Side-chain replacements in a minibinder against a Caenorhabditis galectin

The site on this Caenorhabditis galectin posed a problem of mixed chemistry. Its surface, built mostly from strands, placed aromatic and aliphatic side chains among acidic and basic ones, so a binder had to cover nonpolar patches while accommodating charges of both signs.

Target sequence: MGAIDFPKVPQTLKVFSKVYPGTRFMFTGKCSSKNFSFALVSSTEIAILLEFEIESDNLIKAKSFSNEKWSNEKLLKNQIPSNGTFFVQLVTCRNFFEVYSGGSLLLTLDFCIPPESITGIRLMGEMEMYRVEMEHL

Starting minibinder, 76 residues: SEEELAKAVAIKANNYLDGVMEYRKNMFALKEAGVEEGDMTDEQLGMSLEEYEEAVKKFLKLDAKDKELMKRRINQ

Predicted starting complex, target first:
């Protein structure tokens, strides 16, 4: 449980407490004109990868990786302005993640691995991270 | 509606958090440049200390409401 202000990117932050229904991850920062992404990971698997493909189709893409295979992607039009502030929340529910931006539910993604197996938060790409927070609601 | 209320709460919280984090970013940058906290100006930080403290209080209050709404939904 905790928050990290101004974490370096790229990096994988270690998750020391268990992830279960009610665990919220909050990502705050400033977009650039470049792509960036967040992931909740285990040692070999990705519970959720959230990609902001600003440079190409300007889509938000969500998928998972388990059993050496990528899931089908969920796609959504990105509405965060270039050089705007992002405020993204990943909420662990009973059978899926909910993804929020600015209070709006963007999408859900069913679990592909048990959420309690998550050990890391991976920060990737080009953005200015203000804060990453993990909190049990 | 409950959805409209939750969205409004989250939007307001995000606005205060943006200001709070810009203030902290400016302070961090000034400290890295060797500026003492007592020498930092409101213009350099982007707001007064009083404005910053008020923004922090408002963010915490709104975030608590947002978390309460999320909790209810998860428990359904």
């Amino acid at each position: 449980m905790g928050a990290i202000d101004f974490p370096k990117v790229p990096q994988t932050l270690k998750v020391f407490s268990k992830v279960y229904p009610g665990t919220r991850f909050m990502f705050t920062g400033k977009c650039s004109s470049k792509n960036f992404s967040f992931a909740l990971v285990s040692s070999t698997e990705i519970a959720i990868l959230l990609e902001f493909e600003i440079e190409s189709d300007n889509l938000i893409k969500a998928k998972s990786f388990s059993n050496e295979k990528w899931s089908n992607e969920k796609l959504l039009k990105n509405q965060i302005p270039s050089n705007g502030t992002f405020f993204v929340q990943l909420v662990t529910c009973r059978n899926f993640f909910e993804v929020y931006s600015g209070g709006s539910l963007l999408l859900t993604l069913d679990f592909c691995i048990p959420p309690e197996s998550i050990t890391g938060i991976r920060l990737m790409g080009e953005m200015e991270m203000y804060r990453v927070e993990m909190e049990h609601l | 509606s409950e959805e409209e209320l939750a969205k409004a709460v989250a939007i307001k919280a995000n606005n205060y958090l943006d200001g709070v984090m810009e203030y902290r970013k400016n302070m961090f940058a000034l400290k890295e440049a060797g500026v003492e906290e007592g020498d930092m100006t409101d213009e350099q930080l982007g707001m007064s200390l009083e404005e910053y403290e008020e923004a922090v209080k408002k963010f915490l209050k709104l975030d608590a409401k947002d978390k309460e709404l999320m909790k209810r939904r998860i428990n359904q």

All structures and outcomes were computed, and none was measured in a laboratory. In the starting model, the binder's first helix lay across target F6, T28, T85, F87 and Y130, while its second helix reached target R24, V91, E98, Y100 and L137. Each design was made from the running best, initially this sequence, and compared with it.

I74G, near the end of the binder's second helix, came out behind in the prediction. The isoleucine had rested against target G22 and V91, and the glycine variant could not be placed reliably on the target. Glycine has no side chain to cover that patch and also tends to loosen helices, so either effect may have contributed.

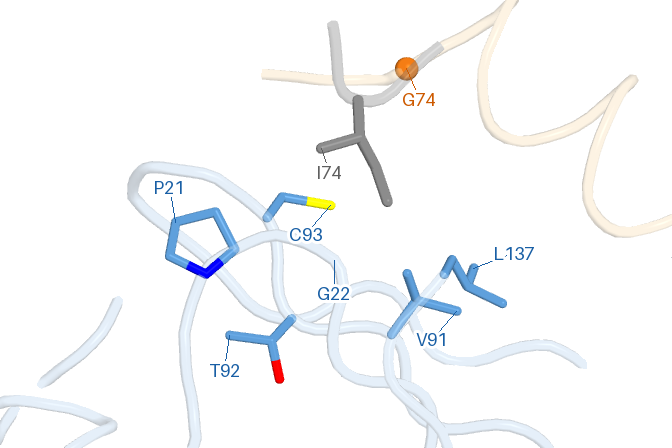
Binder I74G, overlaid on the earlier pose near target G22, V91 and C93, with the old side chain gray, the new residue orange and target residues blue. These views use one predicted model apiece and draw its polar contacts as dashes; the text goes by what most predictions agree on, which may be fewer bonds.

The paired replacements K7Q and K71W also fell behind. Binder K7, in the first helix, had only grazed target G102, G103 and S104, while K71, in the second, had lain against target L137. The variant had no dependable binding geometry. Tryptophan may have been too bulky to stand in for a flexible lysine, but its effect could not be separated from that of the glutamine.

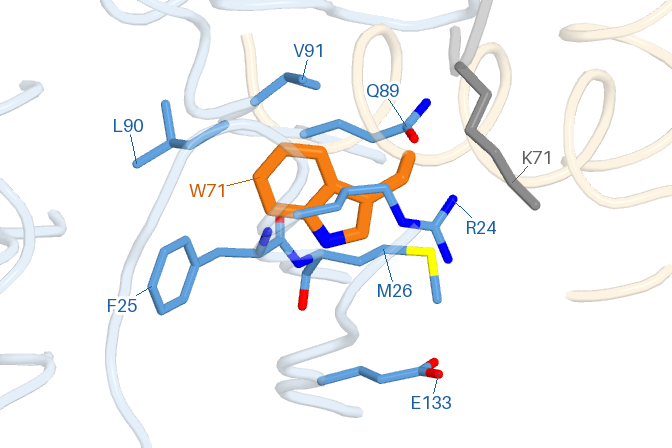
Binder K71W, superimposed on the earlier pose, with target R24, M26, Q89 and V91.

With K25L in the first helix, the design ranked behind the running best. The lysine had done two jobs, packing against target F6 and forming a salt bridge with target E128. Leucine retained nonpolar bulk but could not pair with the glutamate. Loss of that pairing was a plausible cause, although the variant's placement was too uncertain to confirm it.

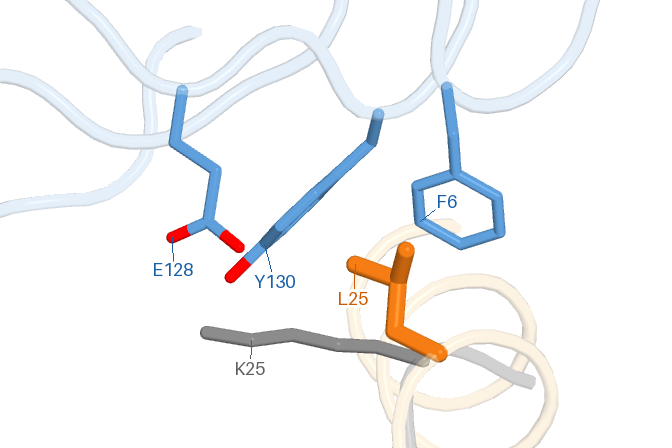
Binder K25L, overlaid on the earlier pose beside target F6, E128 and Y130.

R73Y, in the second helix, came out behind as well. The arginine had made a salt bridge with target E98 and a hydrogen bond to target Y100. Tyrosine can form hydrogen bonds but lacks the positive charge, which probably mattered beside E98. The prediction left its new contacts unresolved.

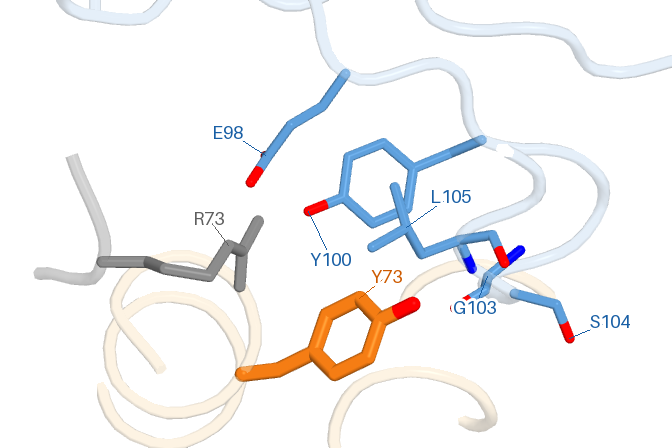
Binder R73Y, set onto the earlier pose, with target E98, Y100 and S104.

The replacement M70Y put the design behind in the prediction. This second-helix methionine had fitted among target V91, Y100 and L137, and no trustworthy arrangement emerged with tyrosine. A flexible nonpolar chain can adapt to such a cluster, whereas a rigid ring with a polar tip may have been the wrong shape.

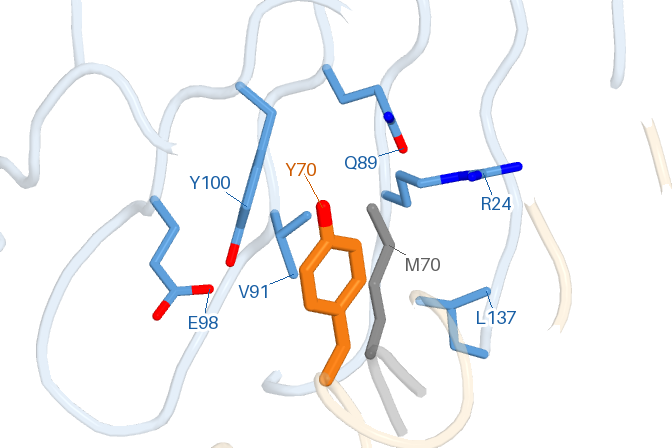
Binder M70Y among target V91, Y100 and L137.

D63Y, in the second helix, came out about level and was not carried forward. The aspartate had formed a salt bridge with target R24 but also sat near the similarly charged target E135. Tyrosine instead packed against target M26 and E133 and hydrogen-bonded to E133 and E135, while binder K67 lost contact with target R24. The new contacts and reduced repulsion apparently offset the lost salt bridge.

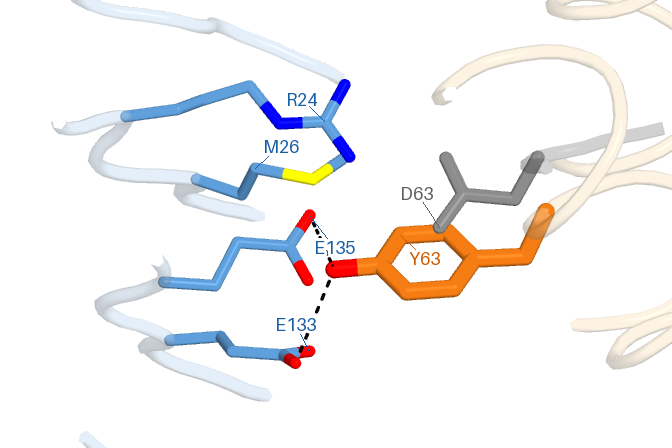
Binder D63Y with target R24, M26, E133 and E135.

N14L, in the first helix, left the ranking essentially unchanged, and the starting design remained the running best. The asparagine had lain against target F87. Leucine is of similar size and is generally compatible with an aromatic neighbour, but its position could not be modelled with confidence, so the contacts did not explain the tie.

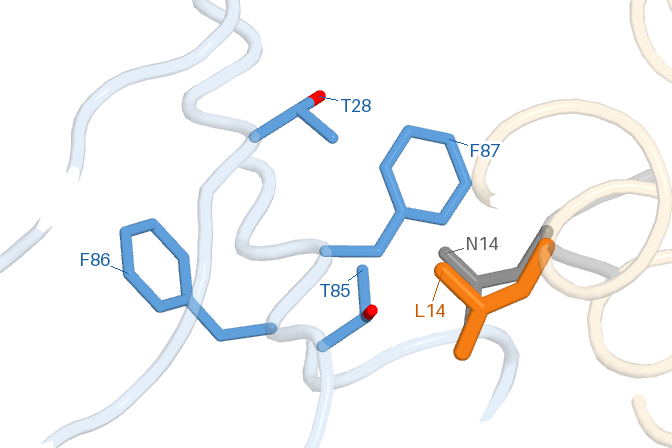
Binder N14L near target T28, T85 and F87.

Together, D63F and R73S came out behind. These replacements removed the binder side chains that had formed salt bridges with target R24 and E98, along with the hydrogen bond to target Y100, and no reliable complex was predicted. Because an aromatic residue had been tolerated at position 63 and R73Y had not, loss of the arginine was the likelier cause, though this design did not isolate it.

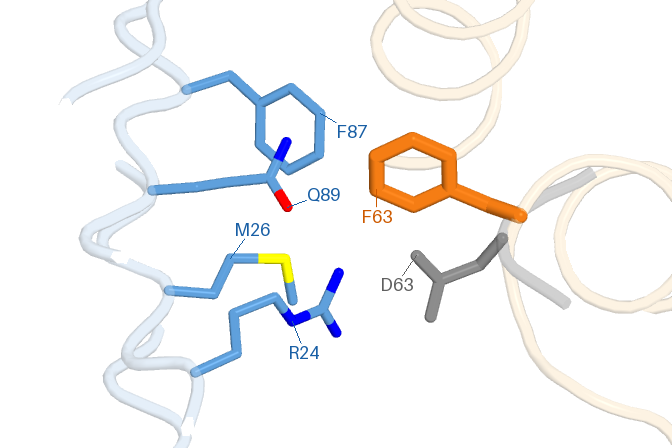
Binder D63F, superimposed on the earlier pose, with target R24, M26, F87 and Q89.

The combination of K71R and I74L came out ahead in the prediction and became the running best. Arginine preserved the lysine's contact with target L137. Leucine kept the isoleucine's contact with target V91 but touched C93 in place of G22. Elsewhere, binder K7 met target G103 and binder M21 met target D5, although binder D63 now lay near the negative charge of target E133. Leucine's different branching and greater preference for helices may have helped, but neither replacement was tested alone.

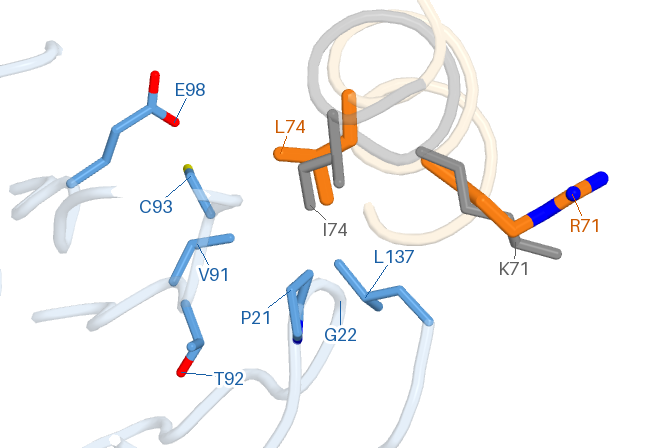
Binder K71R and I74L with target G22, V91, C93 and L137.

M21A, in the first helix, fell behind this new running best. Methionine had spanned target D5, F6 and Y130, whereas alanine reached only Y130. Binder E22 also lost a hydrogen bond to target Y130, and binder K7 no longer touched target G103. The long side chain seemed to be needed to bridge the target's aromatic rings.

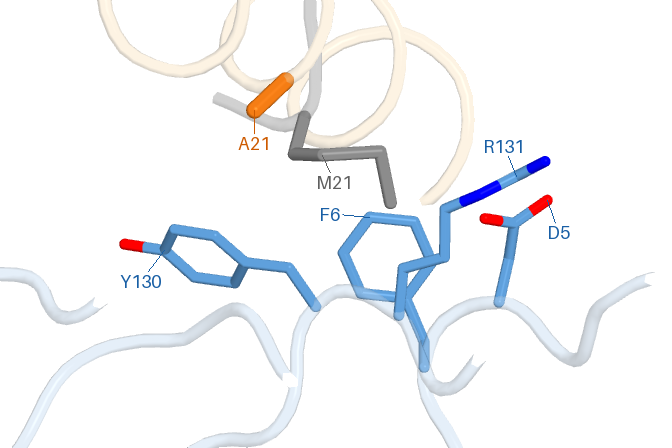
Binder M21A beside target D5, F6, Y130 and R131.

A design carrying K7Y and L17I, both in the first helix, also ranked behind. Tyrosine made no stable contact where lysine had touched target G103. Isoleucine kept the leucine's contact with target T28 but exchanged R131 for T85. Binder N14 lost target F87, binder M21 traded target D5 for R131, and binder F28 gained D5. Isoleucine's branching near the backbone may have disturbed the seating of the helix, although the tyrosine could equally have been responsible.

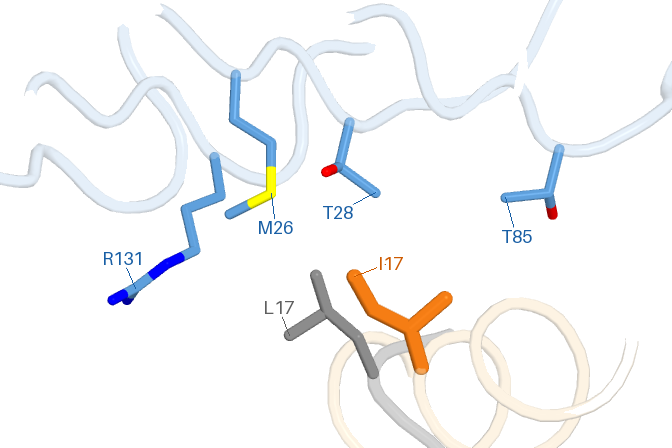
Binder L17I with target M26, T28, T85 and R131.

L74Y came out far behind in the prediction. Leucine had nestled against target V91 and C93, and with tyrosine the binder had no well-defined position. Taken with the earlier glycine result, this suggested that the patch suited a medium-sized aliphatic side chain and had little room for a large ring bearing a hydroxyl.

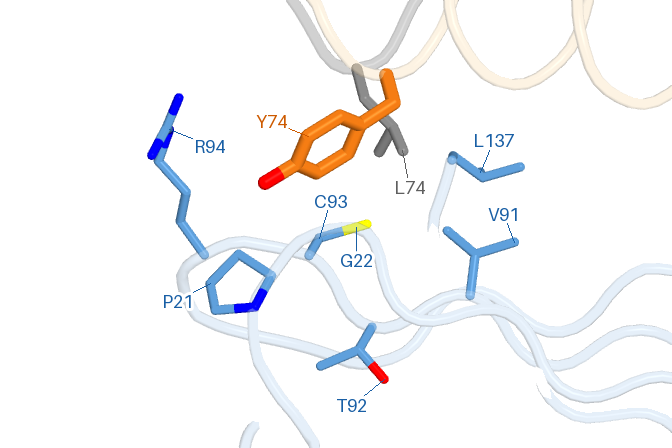
Binder L74Y near target G22, V91, C93 and L137.

D63R moved the design far ahead and was carried forward. The aspartate had paired with target R24 while lying close to the negative target E133. Arginine reversed those relationships, forming a salt bridge with E133 and approaching the positive R24, and it also packed against target M26. Binder E22 gained packing with target Y130, binder R24 with target D5, and binder K67 left target R24 and hydrogen-bonded to the backbone of target H136. Binder D66 lost its hydrogen bond to target Q89. Tyrosine had also reached M26 without improving the starting design, so turning repulsion from E133 into attraction probably accounted for much of the gain.

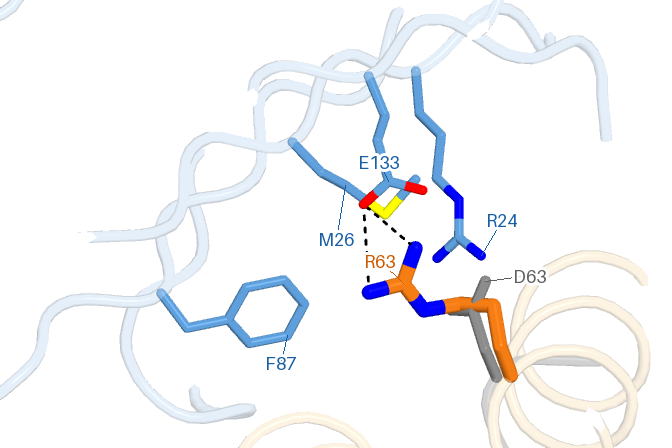
Binder D63R among target R24, M26, F87 and E133.

D18V, in the first helix, came out ahead and became the running best. Both aspartate and valine lay against target T85, so the direct contact explained little. Binder N14 gained a hydrogen bond to target T28, and binder R63 no longer sat close to target R24. Against this, binder E22 lost a salt bridge with target K30, and binder R24 lost packing with target D5. An uncharged side chain may have been easier to shield from water beside T85.

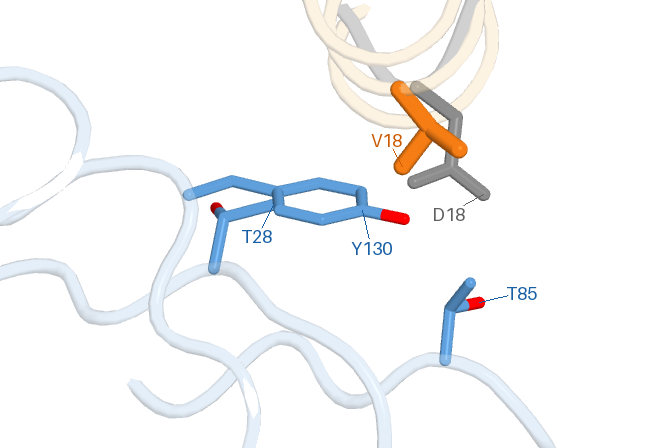
Binder D18V with target T28, T85 and Y130.

K67Y, in the second helix, finished about level with the running best and was not retained. Lysine had rested against target E135 and L137. Tyrosine kept those contacts, packed against target H136 and hydrogen-bonded to its backbone, while binder L74 gained contact with L137. These additions brought no predicted advantage, perhaps because a positive charge near E135 had been given up.

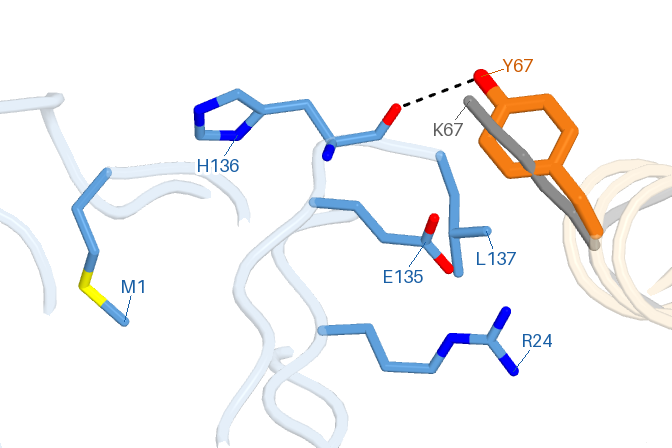
Binder K67Y beside target E135, H136 and L137.

V18N came out neither clearly ahead nor behind, so valine stayed. Asparagine leaned on target Y130, whereas valine had touched T85. That a polar amide could match a nonpolar side chain suggested that the earlier gain at this position owed more to removing the negative charge than to adding hydrophobic surface.

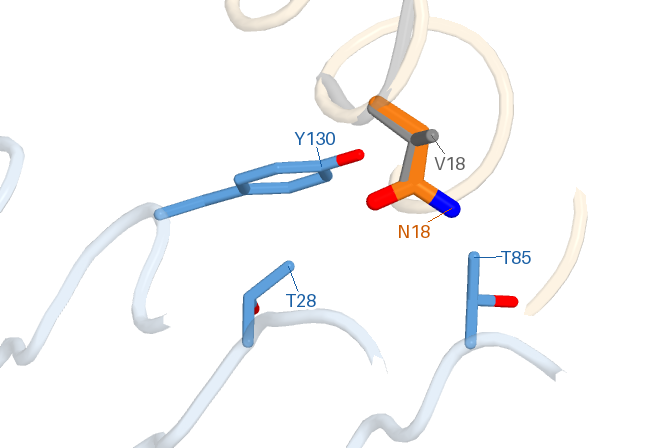
Binder V18N near target T28, T85 and Y130.

The best design overall carried D18V, D63R, K71R and I74L. It came out far ahead of the starting design, and its interface was predicted with confidence.

Final sequence: SEEELAKAVAIKANNYLVGVMEYRKNMFALKEAGVEEGDMTDEQLGMSLEEYEEAVKKFLKLRAKDKELMRRRLNQ

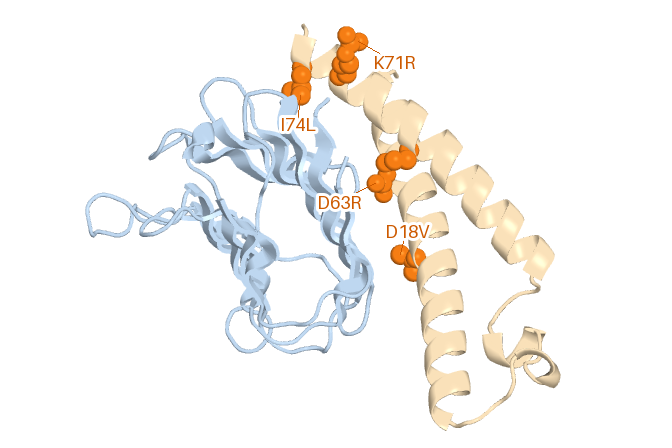
The whole final complex, with the target pale blue, the binder pale orange and the side chains that differ from the start as orange spheres.

Taken together, the predictions favored a binder that met the target's glutamates with long positive side chains and covered its nonpolar patches with aliphatic ones. On the binder's second helix, they favored arginine at 63 against target E133 and M26, and arginine at 73 against target E98 and Y100. They also favored methionine at 70 against target Y100 and L137, and leucine at 74 against target V91, the latter tested only together with arginine at 71. On the first helix, they favored methionine at 21 across target F6 and Y130, lysine at 25 beside target E128, and an uncharged residue at 18. Binder L17, against target T28 and R131, appeared worth keeping, though the evidence came from a paired replacement.

Binder positions 14 and 67 tolerated leucine and tyrosine, respectively, without predicted benefit. The choices to avoid, according to the predictions, were aspartate at 18 or 63, loss of the positive charge at 25 or 73, a very small residue at 21 or 74, and tyrosine at 70 or 74.